Mutational analysis of a minibinder designed against a Mutator family transposase

The target was a Mutator family transposase from Pseudomonadota, or possibly one domain of it.

Target sequence: MPLNYQNLDPQTRAYMLSEIAHDVFEKTLYISTRLAEVGAQNWAALLTESAEQHDDAWLANEIQRRGYLRTHEERRKSTGGTTTVKVPVTAHTTLAEGEFNRFYVRGLCQSVLKNGGDRLVAYRARHSSNPRPESDAIVGREFSPTSLLADLRTSTGVEPALGVPPGPNSGLSVRIP

Starting binder sequence: MKIPKFKGQTVEEYFKEVAEKAKKNPELLEILKEQFKETGSYNSKLLKAIVENDYEEIKEVLK

Backbone model:
Amino acid sequence: MPLNYQNLDPQTRAYMLSEIAHDVFEKTLYISTRLAEVGAQNWAALLTESAEQHDDAWLANEIQRRGYLRTHEERRKSTGGTTTVKVPVTAHTTLAEGEFNRFYVRGLCQSVLKNGGDRLVAYRARHSSNPRPESDAIVGREFSPTSLLADLRTSTGVEPALGVPPGPNSGLSVRIP
Amino acid sequence: MKIPKFKGQTVEEYFKEVAEKAKKNPELLEILKEQFKETGSYNSKLLKAIVENDYEEIKEVLK
Repeated sequence: MPLNYQNLDPQTRAYMLSEIAHDVFEKTLYISTRLAEVGAQNWAALLTESAEQHDDAWLANEIQRRGYLRTHEERRKSTGGTTTVKVPVTAHTTLAEGEFNRFYVRGLCQSVLKNGGDRLVAYRARHSSNPRPESDAIVGREFSPTSLLADLRTSTGVEPALGVPPGPNSGLSVRIP
Repeated sequence: MKIPKFKGQTVEEYFKEVAEKAKKNPELLEILKEQFKETGSYNSKLLKAIVENDYEEIKEVLK
């Protein structure tokens, strides 16, 4: 099931495409180390198609169906060196939700700014009977679209400084108040 | 860390696809025109080539 994006409309989608293009041109587009070579080669196109016409659930299914993920990855050991571990069976969902949601938030920031708005509100875009305490601190908070957009453009591949959206398993996104 | 080069799909090929999408979507085209022009994030020649769907110029600009 995709996240419940309350403002995923044609204008927001067009801004999402523009944000992906921005990252491609600036050579800042995050390419997950979990992507196999064929996945990395085709990531920008797949992400763009998902933003144009689909959602994070479709993106997750396509990552998996096309075999875009590695089966194993290297992890650093606390004692130095690396060890080989299996890529988690949920990695396609984690990657898709995280990246789609980040571009959704960026696109919505642009859309709100274009329309003269000045705030977005964090909310639970996925139902949870056992919500995490970290998300309780964020839900209901308002964010400046200007500040949020700037943060997400500069935090690709790392946790954003404003903490929104938090990690891909959080189920949190933003909406127009 | 430097952003990885796309293998199998070049930046040129990606922007040709963006131009095709903009050709079919007037709202996207207007967004690209406004955002790129105002932000200065792209080369002005690339912006013009996208707006005009000039695929040979896209290729030339991205050399």

All structures and binding outcomes described here were predicted by computation rather than measured.

The first variant combined the binder mutations Q35E, N43G and L46K, and in silico it greatly underperformed the starting design, which served as the initial reference. Binder Q35, in helix 2, had hydrogen-bonded to target S18, E19 and Q110, while in helix 3 L46 had rested against target F25 and N43 had grazed it. The variant could not be placed reliably. A carboxylate beside target E19 and a charge against an aromatic ring were both plausible causes.

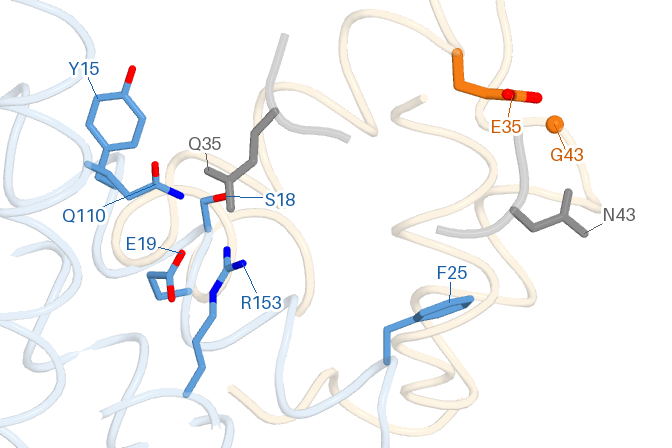
Q35E and N43G overlaid on the reference pose near target S18, E19, F25 and Q110, with old side chains gray, new ones orange and target residues blue. Each close-up shows one of several predicted models, with close polar atoms joined by dashes; only those that persist from model to model count as bonds in the text.

With I3Q and Y42M, predicted binding was essentially unchanged, and the reference was retained. Binder loop residue 3 gave up marginal contact with target T28 and L29, and M42 in helix 3 only brushed target F25, where the tyrosine had packed. Neither original side chain appeared essential.

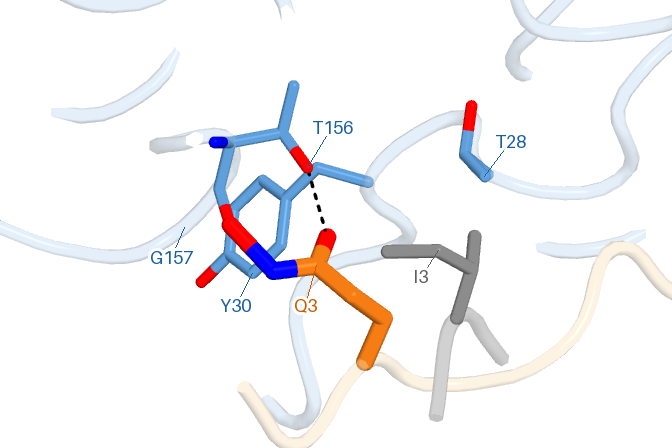
I3Q near target T28 and Y30, with the old binder overlaid on the new pose.

The F15Q and L62I variant was expected to be a much weaker binder. F15, in binder helix 1, had lain against target A21 and F25, whereas L62 in helix 4 had scarcely reached target F25. No dependable binding mode emerged. Placing a polar amide on this hydrophobic patch was the likelier cause, although the mutations were not separated.

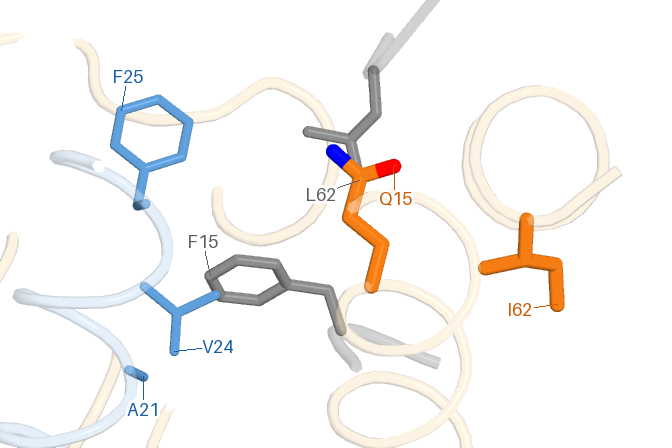
F15Q and L62I overlaid on the reference pose beside target A21, V24 and F25.

L28F and Q35A, both in helix 2, together underperformed in silico. Binder F28 kept the leucine's contacts with target A14 and L17 and added S18. Alanine at 35, however, could not hydrogen-bond to target S18, E19 or Q110, and binder F6 lost target V24. The added packing apparently did not offset these losses.

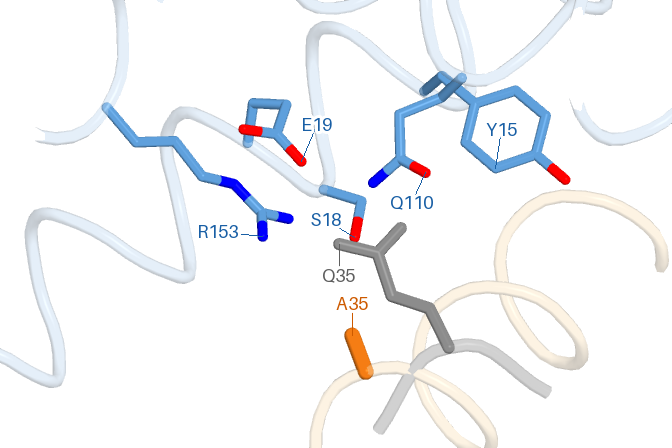
Q35A with target Y15, S18, E19, Q110 and R153.

Pairing I3L with K21H gave a much weaker predicted binder. K21, in binder helix 1, had packed against target T48 and E52 and formed a salt bridge with the latter, while binder I3 had been peripheral. The modelled complex was too uncertain to interpret, but histidine, shorter and mostly uncharged, would probably replace that lysine poorly.

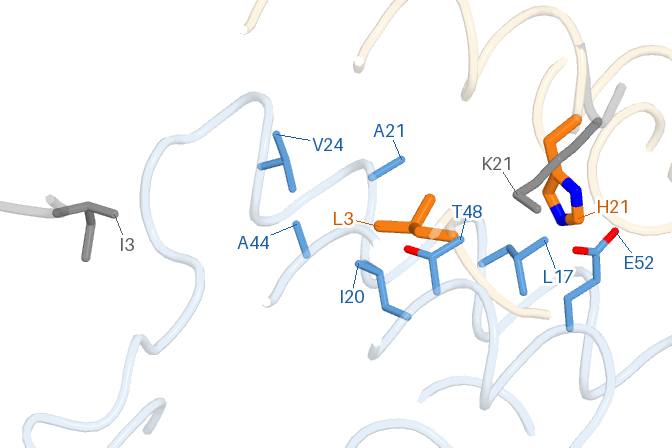
I3L and K21H overlaid on the reference pose, with target residues including V24, T48 and E52.

I3T with K21Y underperformed by a wide margin in silico. Again no reliable pose was found. Tyrosine has no positive charge to offer target E52, and since binder position 3 had tolerated glutamine, suspicion fell mainly on the loss of K21.

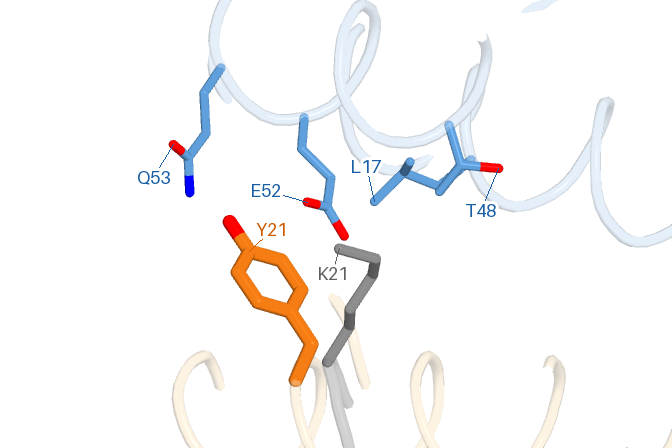
K21Y with target L17, T48, E52 and Q53.

The variant carrying G8D, F36L and T39S outperformed the reference in silico and replaced it. Binder F36, in helix 2, had packed against target A21, and loop residue G8 had grazed target Q41, yet none of the new side chains, including loop residue S39, held a persistent contact. The binder shifted: its Y14 gained target A45, its F6 left target V24 and A44, and its E27 left target Q11. The smaller leucine may have let the binder settle differently, but the contacts did not explain the gain.

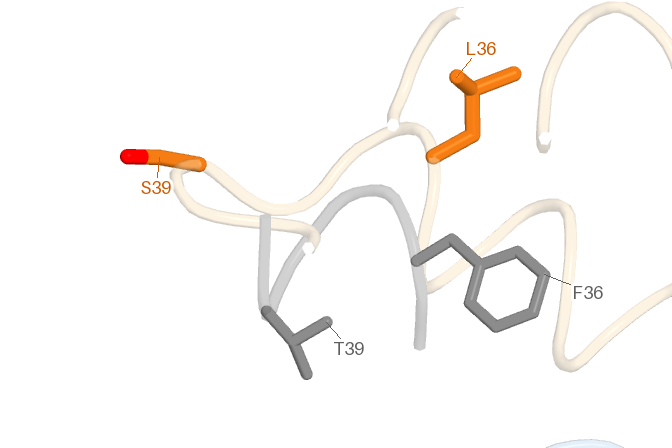
F36L and T39S, with the old binder overlaid on the new pose.

Next, F6L and the reversion D8G produced what was expected to be a stronger binder, which became the reference. In the binder's N-terminal loop, L6 kept the phenylalanine's contact with target Q41 and also reached target I31. G8 made no lasting contact, but binder K5 and K7 gained backbone hydrogen bonds to target Q41, with K7 also packing against it. A smaller hydrophobe and a flexible glycine may together have let the loop lie closer.

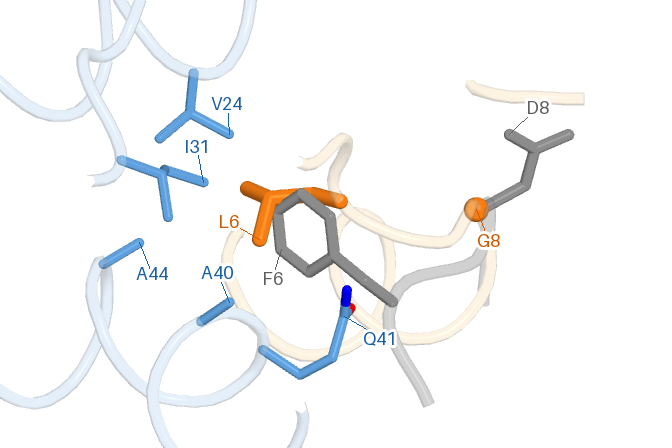
F6L and D8G with target V24, I31, A40, Q41 and A44.

Y42K and V51L, both in helix 3, outperformed the reference in silico and were carried forward. Binder Y42 had by now only skimmed target H22 and E26, and neither K42 nor L51 engaged the target steadily. The pose moved, and binder K7 and Q9 formed backbone hydrogen bonds to target N42, as did G8 to target Q41. These replaced the binder's K5 hydrogen bond and the packing of its P4 and L6 on target I31. The benefit was presumably indirect and could not be assigned to either mutation.

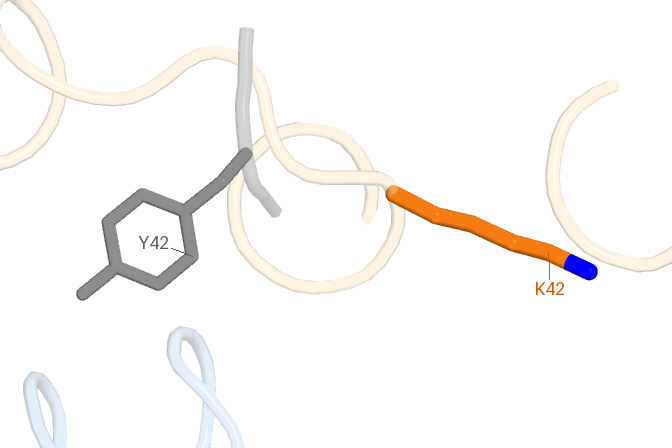
Y42K, with the old binder overlaid on the new pose.

A variant with K5G and G8Y performed on a par with the reference in silico and was not adopted. Binder Y8 lay against target E37, V38 and Q41 in place of the glycine's backbone hydrogen bond, and binder L6 gained target V38. Binder position 5 lost only glancing contacts with target V38 and Y68. New packing may have roughly balanced the lost bond.

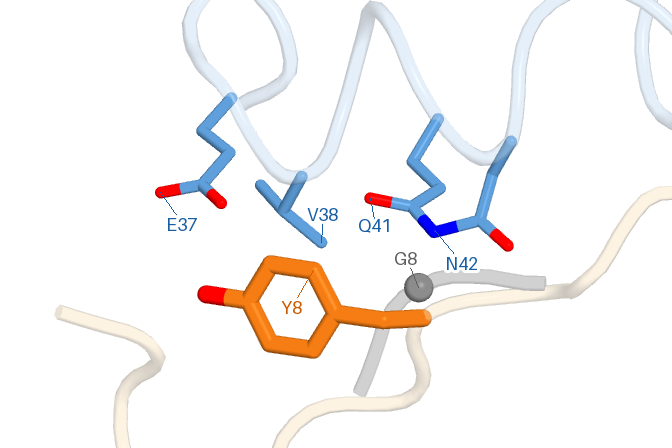
G8Y with target E37, V38, Q41 and N42.

Combining I3V, K21F and E27R was predicted to weaken binding greatly. Binder F21 lost both the packing on target T48 and the salt bridge to target E52. In helix 2, R27 lost the glutamate's hydrogen bond and packing with target Q11, while binder position 3 remained off the interface. The pose shifted, and the backbone bonds of binder residues 7 to 9 disappeared. Either polar loss could have contributed.

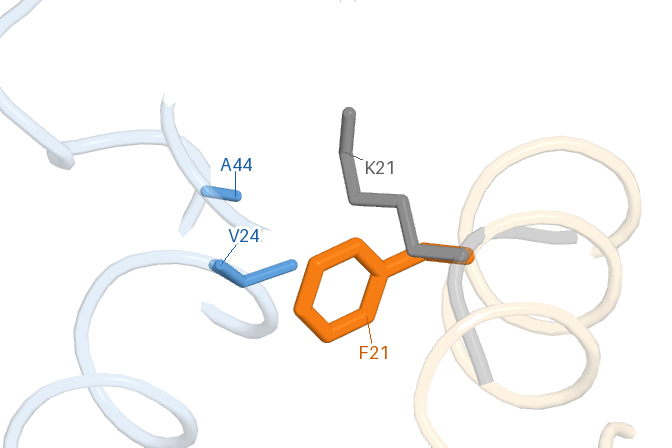
K21F with target V24 and A44, the old binder overlaid on the new pose.

The L28F, S41Y and L51V variant underperformed in silico. Binder F28 again added target S18 to its contacts, but Y41 lost the hydrogen bond that the loop serine had made to the backbone of target F25. The binder moved, and its N-terminal loop traded the bonds from residues 7 to 9 for its earlier contacts with target I31 and Q41. Tyrosine may have been too large for the serine's role, though the other mutations could also have mattered.

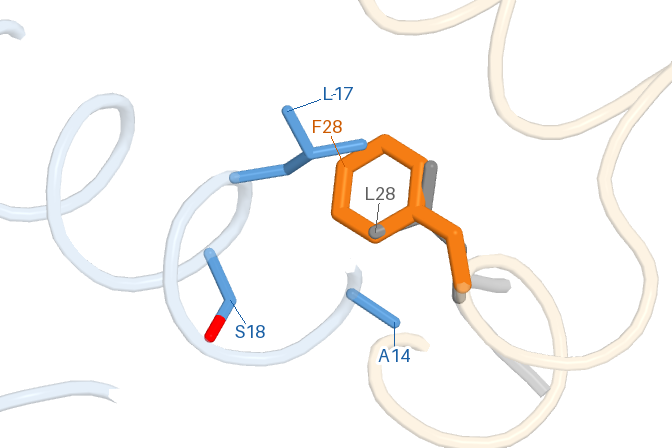
L28F with target A14, L17 and S18.

Q9I together with Y14W was expected to give a far weaker binder. Y14, in binder helix 1, had sat against target V24, A44, A45 and T48, hydrogen-bonding to T48. Tryptophan kept a bond to T48 and extended to target I20 and A21, and binder Q35 and N43 gained bonds to the target backbone. However, binder residues 7 to 9 lost their bonds to target Q41 and N42, and binder S39 left target F25. Either the bulky indole or the branched isoleucine may have dislodged the N-terminal loop.

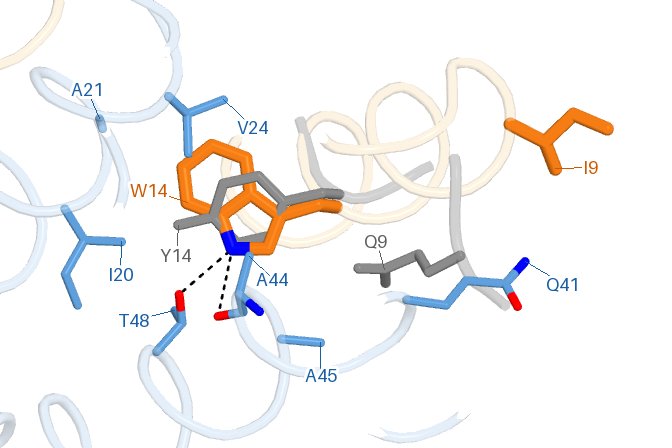
Y14W and Q9I with target I20, A21, V24, Q41, A44, A45 and T48.

Introducing Y14E, I31E and S44N led to severe underperformance in silico. No trustworthy pose remained. Besides the contacts of binder Y14, the reference had packed I31 of helix 2 against target A14 and Y15, and S44 of helix 3 against target F25. Putting carboxylates on two largely nonpolar patches was probably costly, since burying a charge strips it of water.

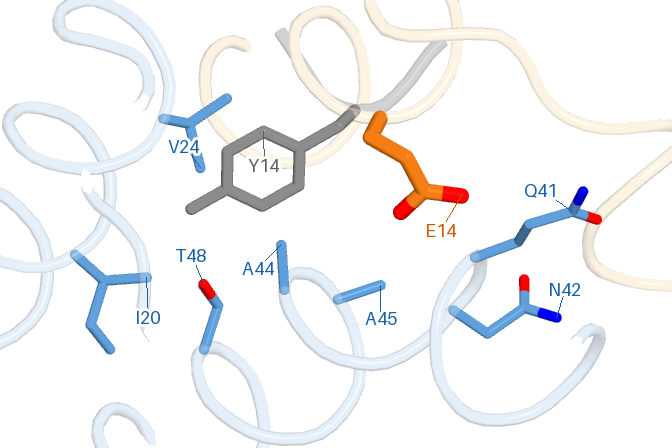
Y14E overlaid on the reference pose near target V24, A44, A45 and T48.

The K21H and S39F variant was predicted to be a much weaker binder. Binder H21 still touched target E52 and hydrogen-bonded to it, but lacked the salt bridge and the contact with target T48. Binder F39 stayed against target F25 without the serine's hydrogen bond to target E26. The pose changed, and the backbone bonds of binder residues 7 to 9 were lost. A neutral hydrogen bond seemed a poor substitute for the ion pair, although S39F may have shared responsibility.

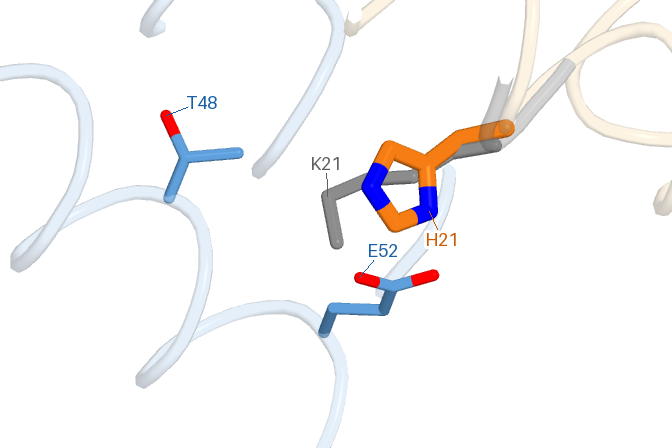
K21H with target T48 and E52.

K5Q, Q9L and I31M left predicted binding about where it was, and the reference stood. Binder Q5 remained peripheral, and L9 preserved the bond to target N42, as a backbone interaction allows. Binder M31 kept target Y15 and exchanged A14 for S18 and Q110. Binder E34 gained a salt bridge to target K114 and binder L28 reached target S18, whereas packing was lost between binder Y14 and target T48 and between binder Q35 and target H22 and F25. These changes appeared to cancel.

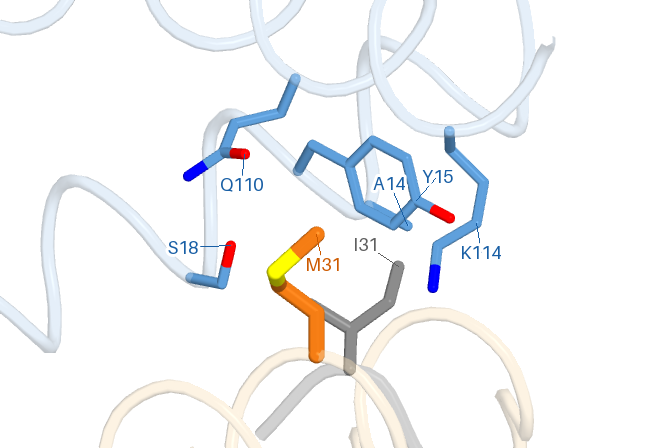
I31M with target A14, Y15, S18, Q110 and K114.

A variant bearing K5R, F15N and E27D greatly underperformed in silico. Its position on the target could not be established. Binder F15 had covered target V24 and F25, and binder E27 had hydrogen-bonded to target Q11, which the shorter aspartate might not reach. Since binder position 5 had tolerated other changes, and the F15Q variant had also fared poorly, loss of the aromatic ring was the leading explanation.

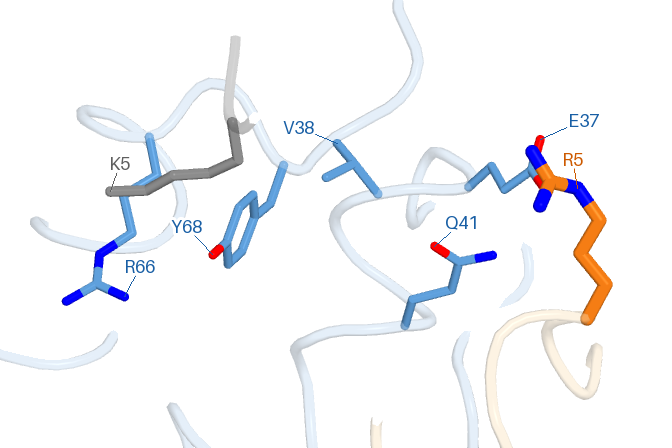
K5R overlaid on the reference pose near target E37, V38, Q41, R66 and Y68.

With S39P and S41E, in the loop between helices 2 and 3, the design was expected to be a far weaker binder. The serines had hydrogen-bonded to target E26 and the backbone of target F25, respectively, and neither replacement maintained contact. In the shifted pose, binder Q35 left target S18, H22 and F25. New packing of binder Y14 on target A21, and of L46 and L62 on target F25, did not compensate. Proline cannot donate a hydrogen bond, and glutamate may have been repelled by target E26.

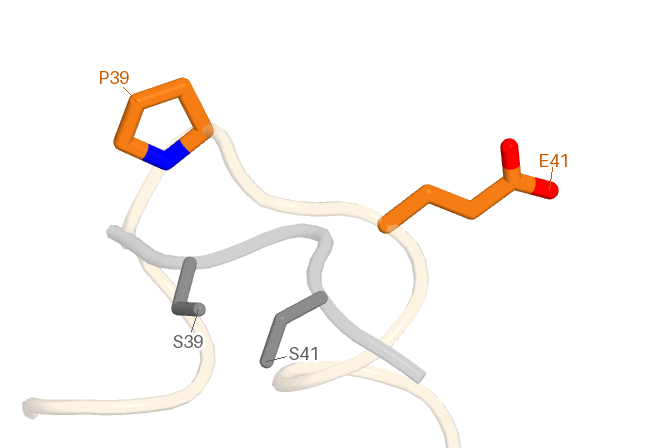
S39P and S41E, with the old binder overlaid on the new pose.

Y14F and E17S, both in helix 1, underperformed the reference in silico. Binder F14 still lay against target V24, A44 and A45 but, lacking the hydroxyl, lost target T48. Binder position 17 gave up only a faint contact with target A45. The backbone bonds of binder residues 7 to 9 gave way to contacts of P4 with target I31 and A40 and of K5 with target Q41. The tyrosine hydroxyl probably helped to position the binder, though its effect was not isolated.

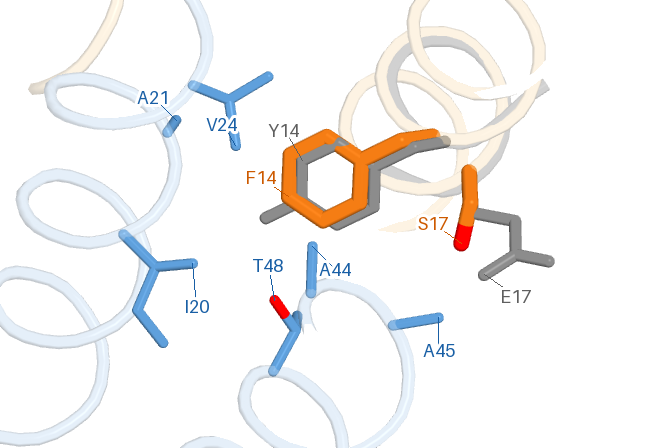
Y14F and E17S with target I20, A21, V24, A44, A45 and T48.

The best design overall was the reference established by Y42K and V51L. It carried F6L, F36L, T39S, Y42K and V51L, had a confidently modelled interface, and was expected to be a much stronger binder than the starting design.

Final binder sequence: MKIPKLKGQTVEEYFKEVAEKAKKNPELLEILKEQLKESGSKNSKLLKAILENDYEEIKEVLK

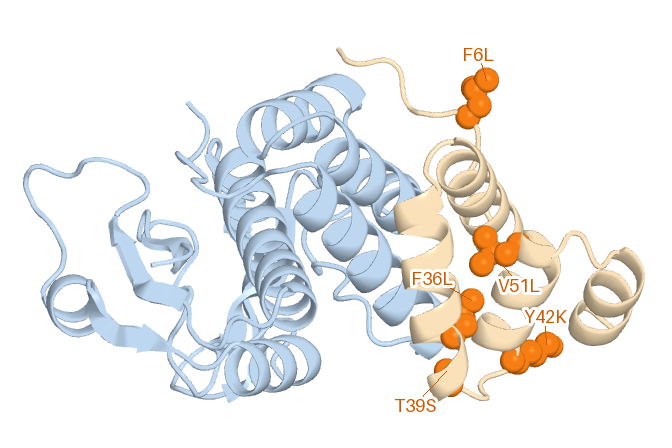
The final complex, with the target pale blue, the binder pale orange and side chains that differ from the start shown as orange spheres.

For this target, the predictions favored a binder whose helix 1 offered a tyrosine at 14 to cover target V24, A44 and A45 and hydrogen-bond to T48, an aromatic ring at 15 and a valine at 11 for the hydrophobic patch around target V24, and a lysine at 21 to pair with target E52. In helix 2, they favored aliphatic residues at 28, 31 and 32 against target A14, Y15, L17 and S18, glutamate at 27 for target Q11, and glutamine at 35. Target F25 was surrounded by binder F15, Q35, L36, S39, N43, S44 and L47, with small hydroxyl side chains at 39 and 41 bonding to target E26 and the F25 backbone. The backbone of binder residues 7 to 9 held target Q41 and N42.

Binder positions 3, 5, 8 and 42 accepted some variation, and the gains came mainly with rearranged contacts away from the mutated side chains. With the caveat that every variant carried several mutations, the predictions argued against replacing binder Y14, K21, Q35 or the serines at 39 and 41, against polar or charged residues on the hydrophobic patches, and against enlarging a side chain merely to add contacts, which did not improve predicted binding in the variants tried.